# Reading a nanobody interface with a bleomycin resistance family protein

The target, a bleomycin resistance family protein from candidate phyla bacteria: MTKLTGITTELMVDDMEKSIDFYREVLGFKIILSEPKSDPFFVILQNGKVDLMLYQRKQFAEEIPSFKKIPVGGSIALYIGVENITSFFDDIKSKVKIIQPLHKTGYGSVEFSCEDYNGYLLMFHEGN

The starting binder, a 112-residue nanobody: EVQLVESGGGLVQAGGSLRLSCVASGINLSLNPMAWYRQPPGNERDWVATIFKNLTGYADSVKGRFTVSRDNAKNTLYLQMNSLEPEDTATYYCWDLLRKIWGQGTLVTVSS

Computed backbone of the complex, before any changes:
């Protein structure tokens, strides 16, 4: 039986500079790889244990031609664990488009969600 | 069992060189994005270098002095550290981004 060994997220973006600015300035991510080193079309971002790859449409579509016409911000949600979610929400709520405000769930977590610069849904959670 | 084991740390004088190794067992590293981090005494882990396929990235504090590389036949990640400074003193860890696992760490001490 085949065993999968890991996963990482690779998001297509149209405006790399604005996308990087959002993750770095609003969500505290750091760039840990850029290609090329200036004006990159591909980056790896990290905050704690969370890794995220951003890939510019032009170069991504060279690998996957069907991506030429697919809109960014598709039908996915990134479910992201965070520490001190109330403080985090207060810090960023005026800087982002909030989709679900901070709330307690029926299964023991506190959550909120927002869109990133491209419209990808980010769902932040912290459990008891 | 999947493990990452770092080695090659030790005591070195400022201006010297060391090469660290990170050997994987139970996993093939060939295509995984991998990184080196370091934790100075009493501080948080700081990013040092990343390798993914043939691409590399470096923190500004080590750029031009450190080189990350990979030998797929030996399933080993390397960090060549040249022109070492006392500020490079730290425990160095390798990190597998796909599996979210750390190695055990190897201590590097740079004396003046």
């Amino acid at each position: 039986m085949t065993k999968l060994t890991g996963i990482t997220t690779e998001l297509m973006v149209d405006d790399m500079e604005k996308s990087i600015d959002f993750y770095r300035e609003v969500l505290g991510f750091k760039i840990i790889l850029s290609e090329p080193k200036s004006d990159p079309f591909f980056v790896i971002l990290q905050n704690g244990k969370v890794d995220l790859m951003l890939y510019q449409r032009k170069q991504f579509a060279e690998e996957i031609p069907s991506f030429k016409k697919i809109p960014v911000g598709g039908s996915i949600a990134l479910y992201i664990g965070v520490e001190n979610i109330t403080s985090f929400f207060d810090d960023i709520k005026s800087k982002v488009k909030i989709i679900q405000p901070l709330h307690k769930t029926g299964y023991g977590s506190v959550e909120f969600s927002c869109e990133d610069y491209n419209g990808y849904l980010l769902m932040f959670h912290e459990g008891n | 069992e999947v493990q990452l084991v770092e080695s090659g740390g030790g005591l070195v004088q400022a201006g010297g060189s060391l090469r660290l190794s990170c050997v994987a067992s139970g996993i093939n590293l060939s295509l995984n994005p991998m990184a080196w981090y370091r934790q100075p005494p009493g501080n948080e882990r700081d990013w040092v270098a990343t390798i993914f396929k043939n691409l590399t990235g470096y923190a500004d504090s080590v750029k031009g002095r450190f080189t990350v590389s990979r030998d797929n036949a030996k399933n080993t990640l390397y960090l060549q550290m040249n022109s070492l400074e006392p500020e490079d003193t730290a425990t160095y860890y390798c990190w597998d981004l796909l599996r979210k696992i750390w190695g055990q760490g190897t201590l590097v001490t740079v004396s003046s």

The target site centres on strands bearing hydrophobic Ile32, Leu33, Phe42, Ile44 and Met53 alongside polar Glu35, Gln46 and Asp51. Its loops contribute Lys37, Lys49 and the stretch from Thr5 to Thr8. The nanobody meets this surface with its three binding loops, CDR1 to CDR3, and part of its framework. Numbering is sequential along each chain and follows no antibody scheme.

All structures and binding effects here are computed, and none has been measured. Each design modifies the incumbent, the best sequence so far, and its replacements carry forward only if it takes over that role.

## CDR2 and CDR3 across the site

We begin with proline in place of binder Thr50, which hydrogen-bonds to the backbone of target Ile32 and rests against target Leu33. Swapping in proline is predicted to leave a weaker binder. No reliable bound arrangement emerges; plausibly the lost hydroxyl matters, and proline may also distort the backbone.

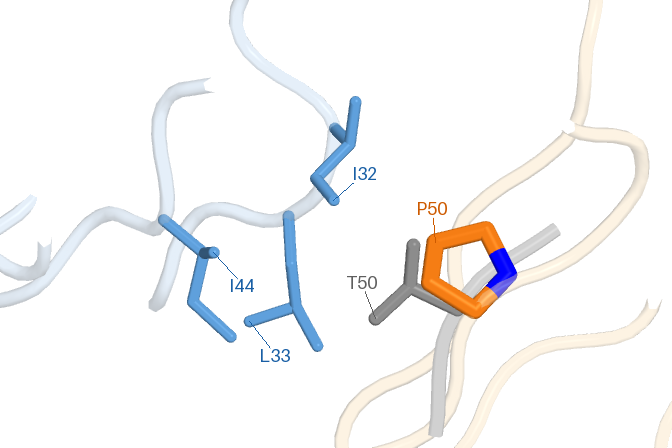
Proline in place of Thr50 near target Ile32, Leu33 and Ile44, with the old side chain gray, the new one orange and target residues blue. In every panel, a dashed line is a polar contact in that particular model; the text follows the consensus of the predictions, so the two can differ.

Next comes threonine in place of binder Arg99, which lies against target Thr5 and hydrogen-bonds to it. In this variant the predicted hold is stronger, and it becomes the incumbent. Thr99 only grazes target Thr5, and binder Pro33 loses contact with target Met53, so the contacts do not explain the gain.

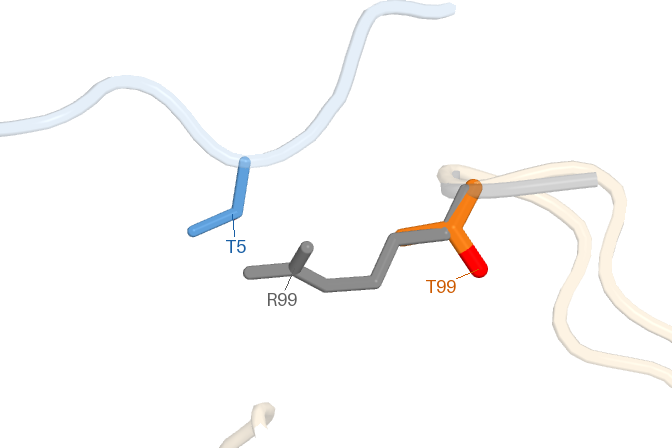
Threonine in place of Arg99, beside target Thr5.

Now take arginine in place of binder Leu55, which touches target Leu33 and Glu35, with phenylalanine in place of Leu97, which touches target Asp51. The pair sharply reduces predicted affinity. Both keep their partners, and Phe97 adds target Ile32 and Ile44. Among other shifts, binder Lys63 approaches target Lys37. Charge repulsion or a poorly fitting ring could contribute, but this design cannot separate them.

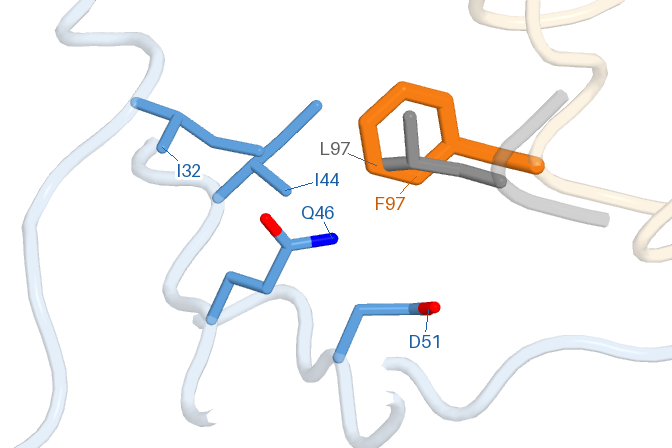
Phenylalanine in place of Leu97, among target Ile32, Ile44, Gln46 and Asp51.

## Around target Leu33 and Glu35

Consider phenylalanine in place of binder Leu55, against target Leu33 and Glu35. Carrying it, the nanobody is expected to bind much like the incumbent, which stays. The ring meets the same residues, suggesting that its extra bulk is tolerated but adds little.

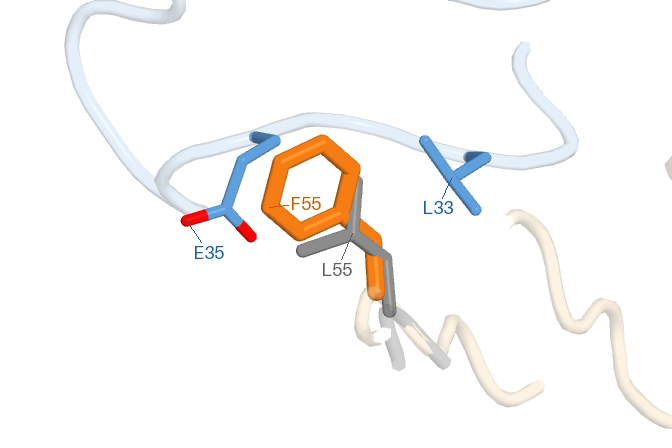
Phenylalanine in place of Leu55, beside target Leu33 and Glu35.

Another design has valine in place of that same Leu55 and arginine in place of Thr56, whose backbone hydrogen-bonds to target Lys37. The predicted consequence is weakened binding. Val55 retains target Leu33 and Glu35, but Arg56 finds no lasting partner, and binder Phe52 leaves target Leu33. These losses may outweigh a new contact between binder Pro33 and target Ile44.

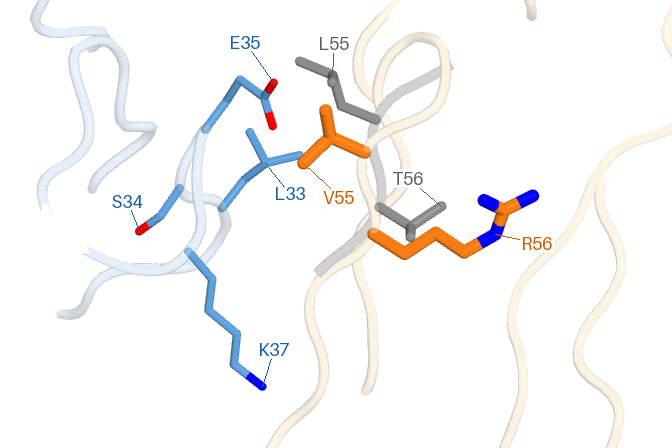
Valine in place of Leu55 and arginine in place of Thr56, near target Leu33, Glu35 and Lys37.

Glutamine in place of binder Leu55, again at target Leu33 and Glu35, comes with asparagine in place of Leu98, which rests on target Thr8. Swapping in both is predicted to give an about equally good binder, so neither is kept. Gln55 preserves leucine's contacts. Asn98 touches target Gly6, pairs backbone to backbone with target Ile7 and hydrogen-bonds to target Thr8. The replacements may each be neutral, or may offset one another.

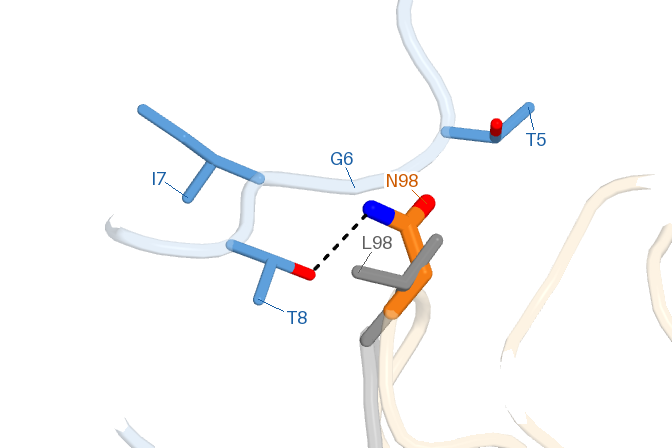
Asparagine in place of Leu98, along target Thr5 to Thr8.

## The target's strand backbone and Asp51

Here we have valine in place of binder Thr50 and glutamate in place of Thr56, residues that hydrogen-bond to the target's Ile32 backbone and Lys37, respectively. In this variant the modelled hold is far weaker, and the nanobody cannot be placed with confidence. Valine resembles threonine but lacks its hydroxyl, which again suggests a role for that group, although glutamate may share the blame.

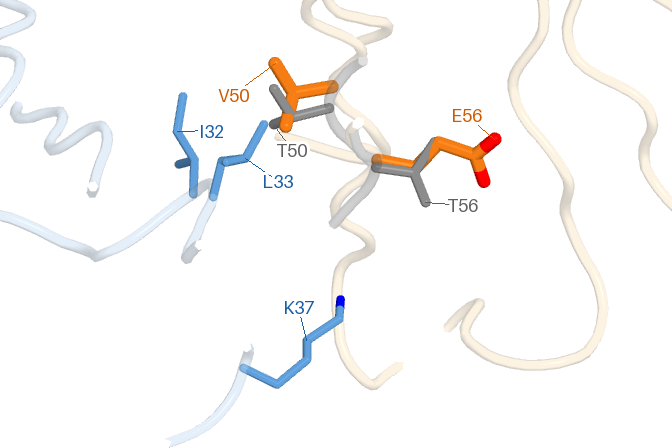
Valine in place of Thr50 and glutamate in place of Thr56, near target Ile32, Leu33 and Lys37.

The next design puts glutamine in place of binder Gly57, which skims target Ile32, Leu33 and Lys37, and tyrosine in place of Lys100, which forms a salt bridge with target Asp51. These replacements greatly reduce computed affinity. Gln57 lies against target Ile32 and Leu33 and hydrogen-bonds to the target's Ser34 backbone. Tyr100 touches and hydrogen-bonds to target Asp51 but is uncharged, so the lost salt bridge is a plausible cause.

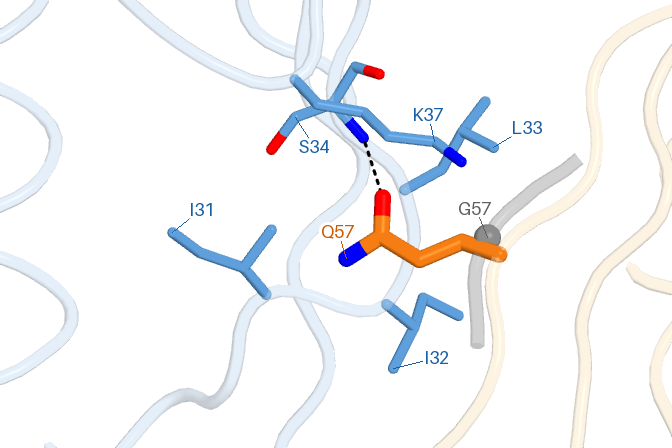
Glutamine in place of Gly57, near target Ile32, Leu33, Ser34 and Lys37.

Now consider valine in place of binder Leu97, the neighbour of target Asp51. With this replacement alone, the nanobody is predicted to bind far worse than the incumbent. There is no dependable complex to inspect. Valine is shorter and branches closer to the backbone, so hydrophobicity without leucine's shape may be insufficient.

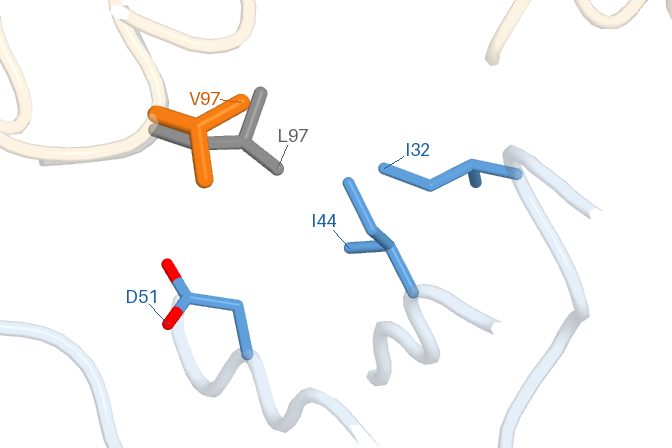
Valine in place of Leu97, near target Ile32, Ile44 and Asp51.

## The target's N-terminal loop and hydrophobic patch

Serine in place of binder Leu29, which has no persistent target contact, is paired with asparagine in place of Leu98, which touches target Thr8. The computed result is strengthened binding, and both join Thr99 in the incumbent. Ser29 also lacks a steady partner. Asn98 lies along target Gly6 and Ile7, with a backbone hydrogen bond to Ile7 and another hydrogen bond to target Thr8, while binder Ile27 reaches target Thr5. Polar pairing probably suits this loop, but Asn98 brought no net gain alongside Gln55, so it cannot take sole credit.

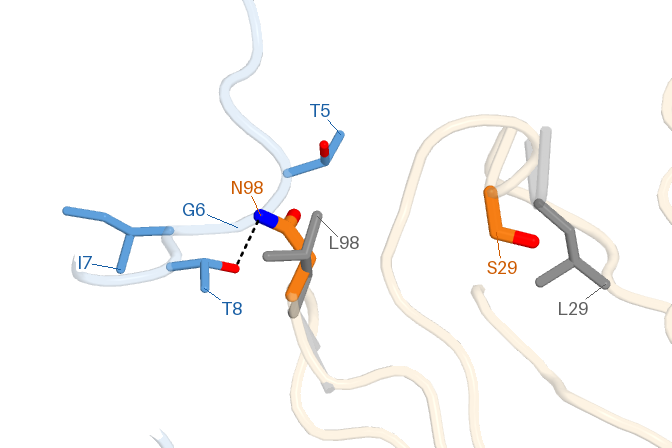
Asparagine in place of Leu98 and serine in place of Leu29, with target Thr5 to Thr8.

In CDR2, take methionine in place of Leu55, which contacts target Leu33 and Glu35, and serine in place of Gly57, which brushes target Ile32, Leu33 and Lys37. Swapping in both yields a stronger predicted binder and a new incumbent. Met55 keeps leucine's partners and adds target Phe42. Ser57 touches target Leu33 and hydrogen-bonds to the target's Ser34 backbone. Methionine's flexible reach, serine's compact polar group, or both may be responsible.

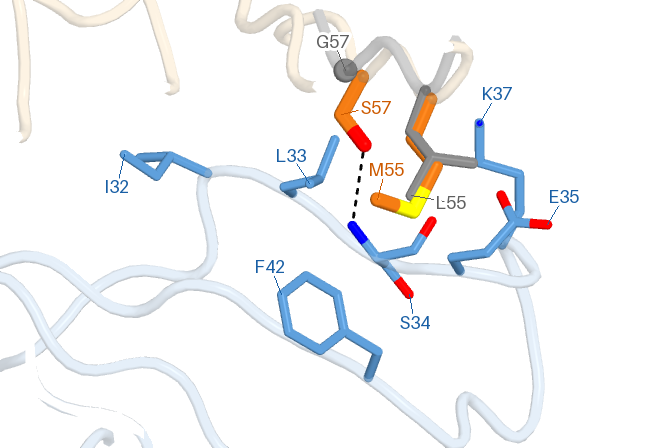
Methionine in place of Leu55 and serine in place of Gly57, near target Leu33, Ser34, Glu35 and Phe42.

Tyrosine in place of binder Phe52, which sits on target Leu33, Phe42 and Met53, accompanies arginine in place of Thr99, now resting on target Thr5. The predicted hold is essentially unchanged, and the incumbent stays. Both keep those contacts, and Tyr52 adds target Ile44. Either ring seems acceptable, unless opposing effects of the replacements cancel.

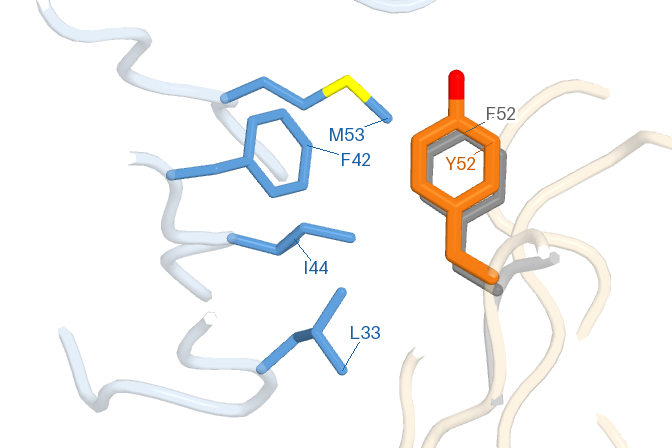
Tyrosine in place of Phe52, among target Leu33, Phe42, Ile44 and Met53.

## The surroundings of target Ile44 and Asp51

Phenylalanine in place of binder Leu97, beside target Asp51, now appears alone. The replacement reduces predicted affinity. The ring touches target Ile32, Ile44 and Asp51, yet this wider contact brings no benefit, perhaps because a rigid ring fits less comfortably than leucine.

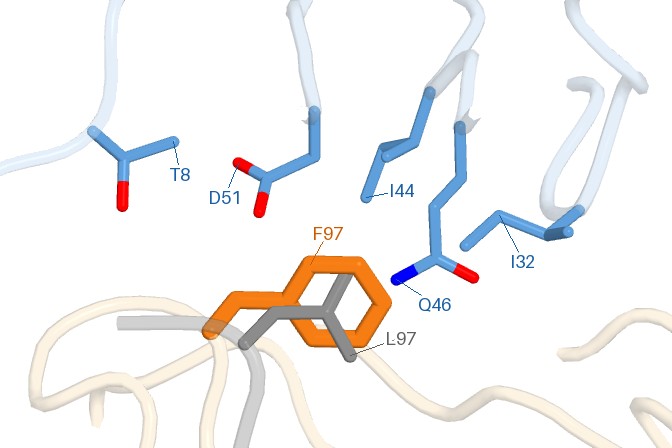
Phenylalanine in place of Leu97, near target Thr8, Ile32, Ile44 and Asp51.

Next are tyrosine in place of binder Pro33, which touches target Ile44 and Met53, and threonine in place of Met55, which touches target Leu33, Glu35 and Phe42. Carrying both, the nanobody is expected to bind worse than the incumbent. Tyr33 adds target Thr8 and a hydrogen bond to target Asp51; Thr55 hydrogen-bonds to target Glu35 but gives up target Phe42. Binder Phe52 and Leu97 also lose target Leu33 and Asp51, respectively. The new hydrogen bonds may not repay the lost packing.

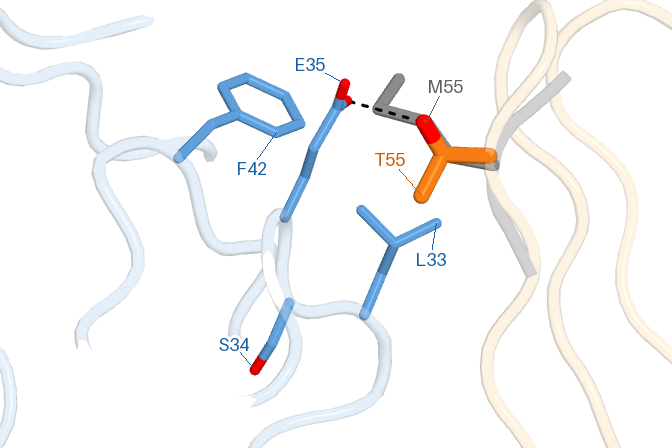
Threonine in place of Met55, near target Leu33, Glu35 and Phe42.

Another design combines tyrosine in place of binder Leu97, at target Asp51, with leucine in place of Thr99, at target Thr5. The predicted consequence is greatly weakened binding. Tyr97 meets target Ile32, Gln46 and Asp51, while Leu99 keeps target Thr5. Given the phenylalanine result, the ring is the likelier culprit.

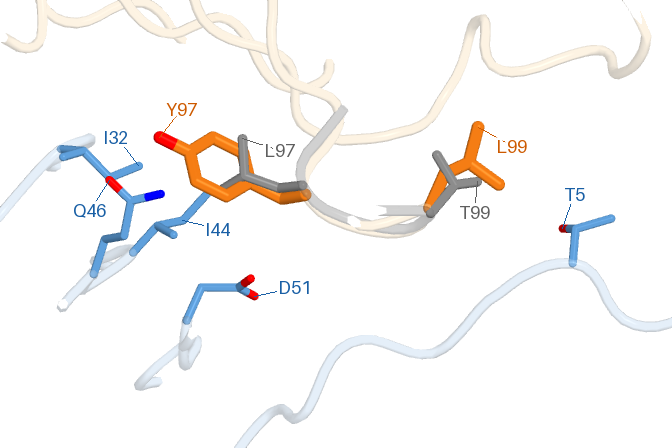
Tyrosine in place of Leu97 and leucine in place of Thr99, near target Thr5, Ile32, Gln46 and Asp51.

Take histidine in place of binder Leu97, again against target Asp51. Swapping it in is predicted to leave a weaker binder. His97 contacts target Ile32 and Asp51 and hydrogen-bonds to the latter. That bond may not cover the cost of accommodating a polar ring and stripping away its water.

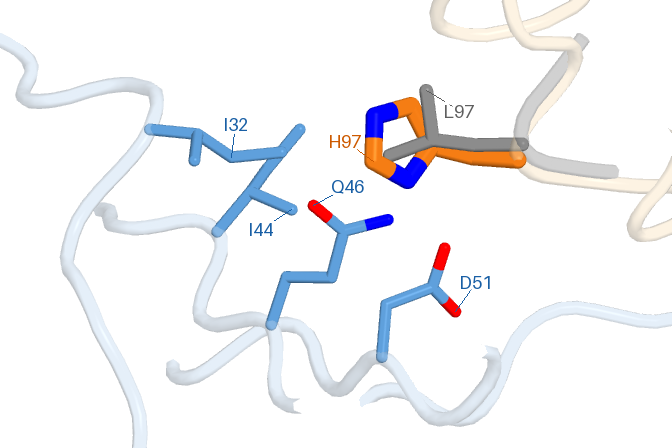
Histidine in place of Leu97, among target Ile32, Ile44, Gln46 and Asp51.

Valine in place of binder Pro33, which lies on target Ile44 and Met53, comes with tyrosine in place of Leu97, which lies on target Asp51. In this variant the modelled hold is much weaker. Val33 retains only target Ile44. Tyr97 touches target Thr8, Ile44 and Asp51, hydrogen-bonding to the aspartate, but binder Asn98 loses target Gly6 and Thr8, and binder Lys63 nears the like-charged target Lys37. The ring may make its contacts at its neighbour's expense, though valine's share is unknown.

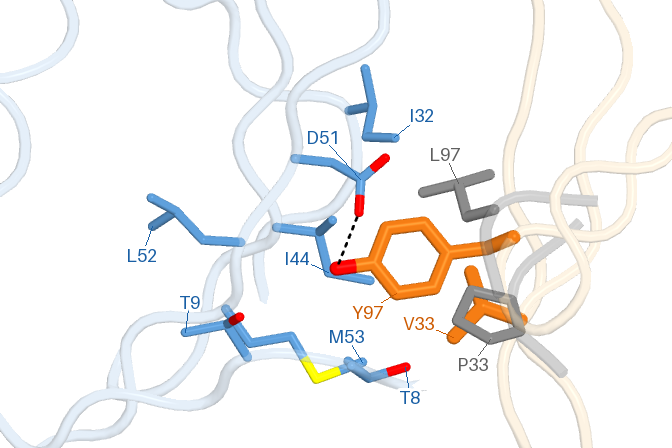
Tyrosine in place of Leu97 and valine in place of Pro33, near target Thr8, Ile44, Asp51 and Met53.

Consider tyrosine in place of binder Asn98, which touches target Gly6 and hydrogen-bonds to target Thr8, with arginine in place of Lys100, the salt-bridge partner of target Asp51. The pair reduces predicted affinity. Arg100 keeps the bridge and adds a hydrogen bond to the target's Lys49 backbone. Tyr98 touches target Gly6 and Thr8 without asparagine's hydrogen bond, a possible source of the loss.

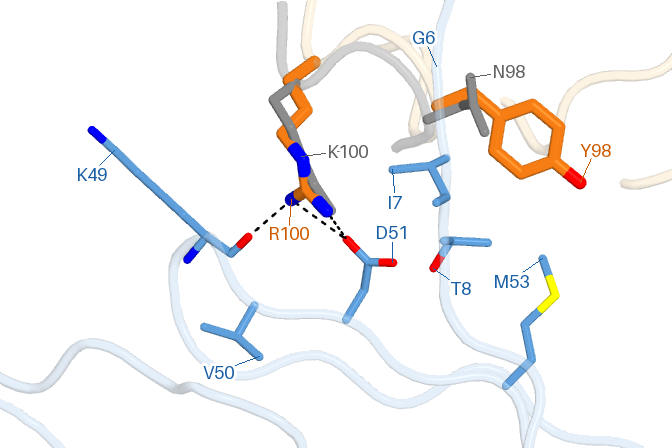
Tyrosine in place of Asn98 and arginine in place of Lys100, near target Gly6, Thr8, Lys49 and Asp51.

## The whole interface

The best design overall carries Ser29, Met55, Ser57, Asn98 and Thr99. Its interface is modelled with confidence, and it is predicted to bind far better than the starting nanobody.

Its sequence: EVQLVESGGGLVQAGGSLRLSCVASGINSSLNPMAWYRQPPGNERDWVATIFKNMTSYADSVKGRFTVSRDNAKNTLYLQMNSLEPEDTATYYCWDLNTKIWGQGTLVTVSS

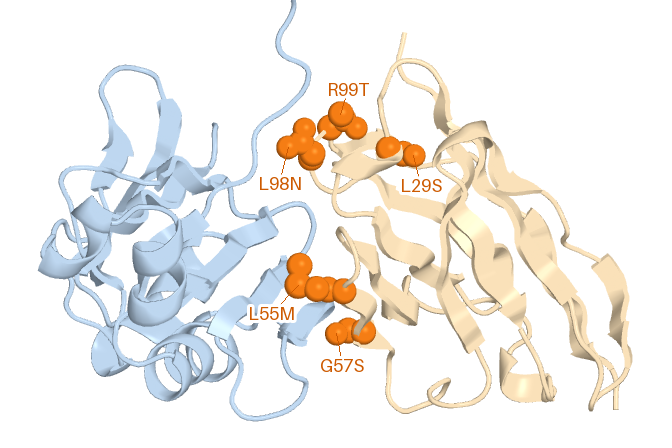
The final complex, with the target pale blue, the binder pale orange and side chains that differ from the start as orange spheres.

On the target's hydrophobic strands, the predictions favor a binder with Pro33, an aromatic residue at 52, and Met55 together with Ser57. Binder Thr50 and Ser57 offer small hydroxyl side chains to the target backbone, while the backbone of Thr56 engages target Lys37. Framework Tyr37 and Trp47 meet target Gln46 and Ile32, although no replacement tests them.

In CDR3, the predictions favor leucine at 97 and a positive charge at 100 beside target Asp51, with Asn98, gained together with Ser29, against the target's N-terminal loop. Threonine is the best-supported choice at binder position 99. They disfavor shortening Leu97 or exchanging it for a ring, as well as designs that remove the Thr50 hydroxyl or the Lys100 charge. Extra contacts alone are no reason to give up these features.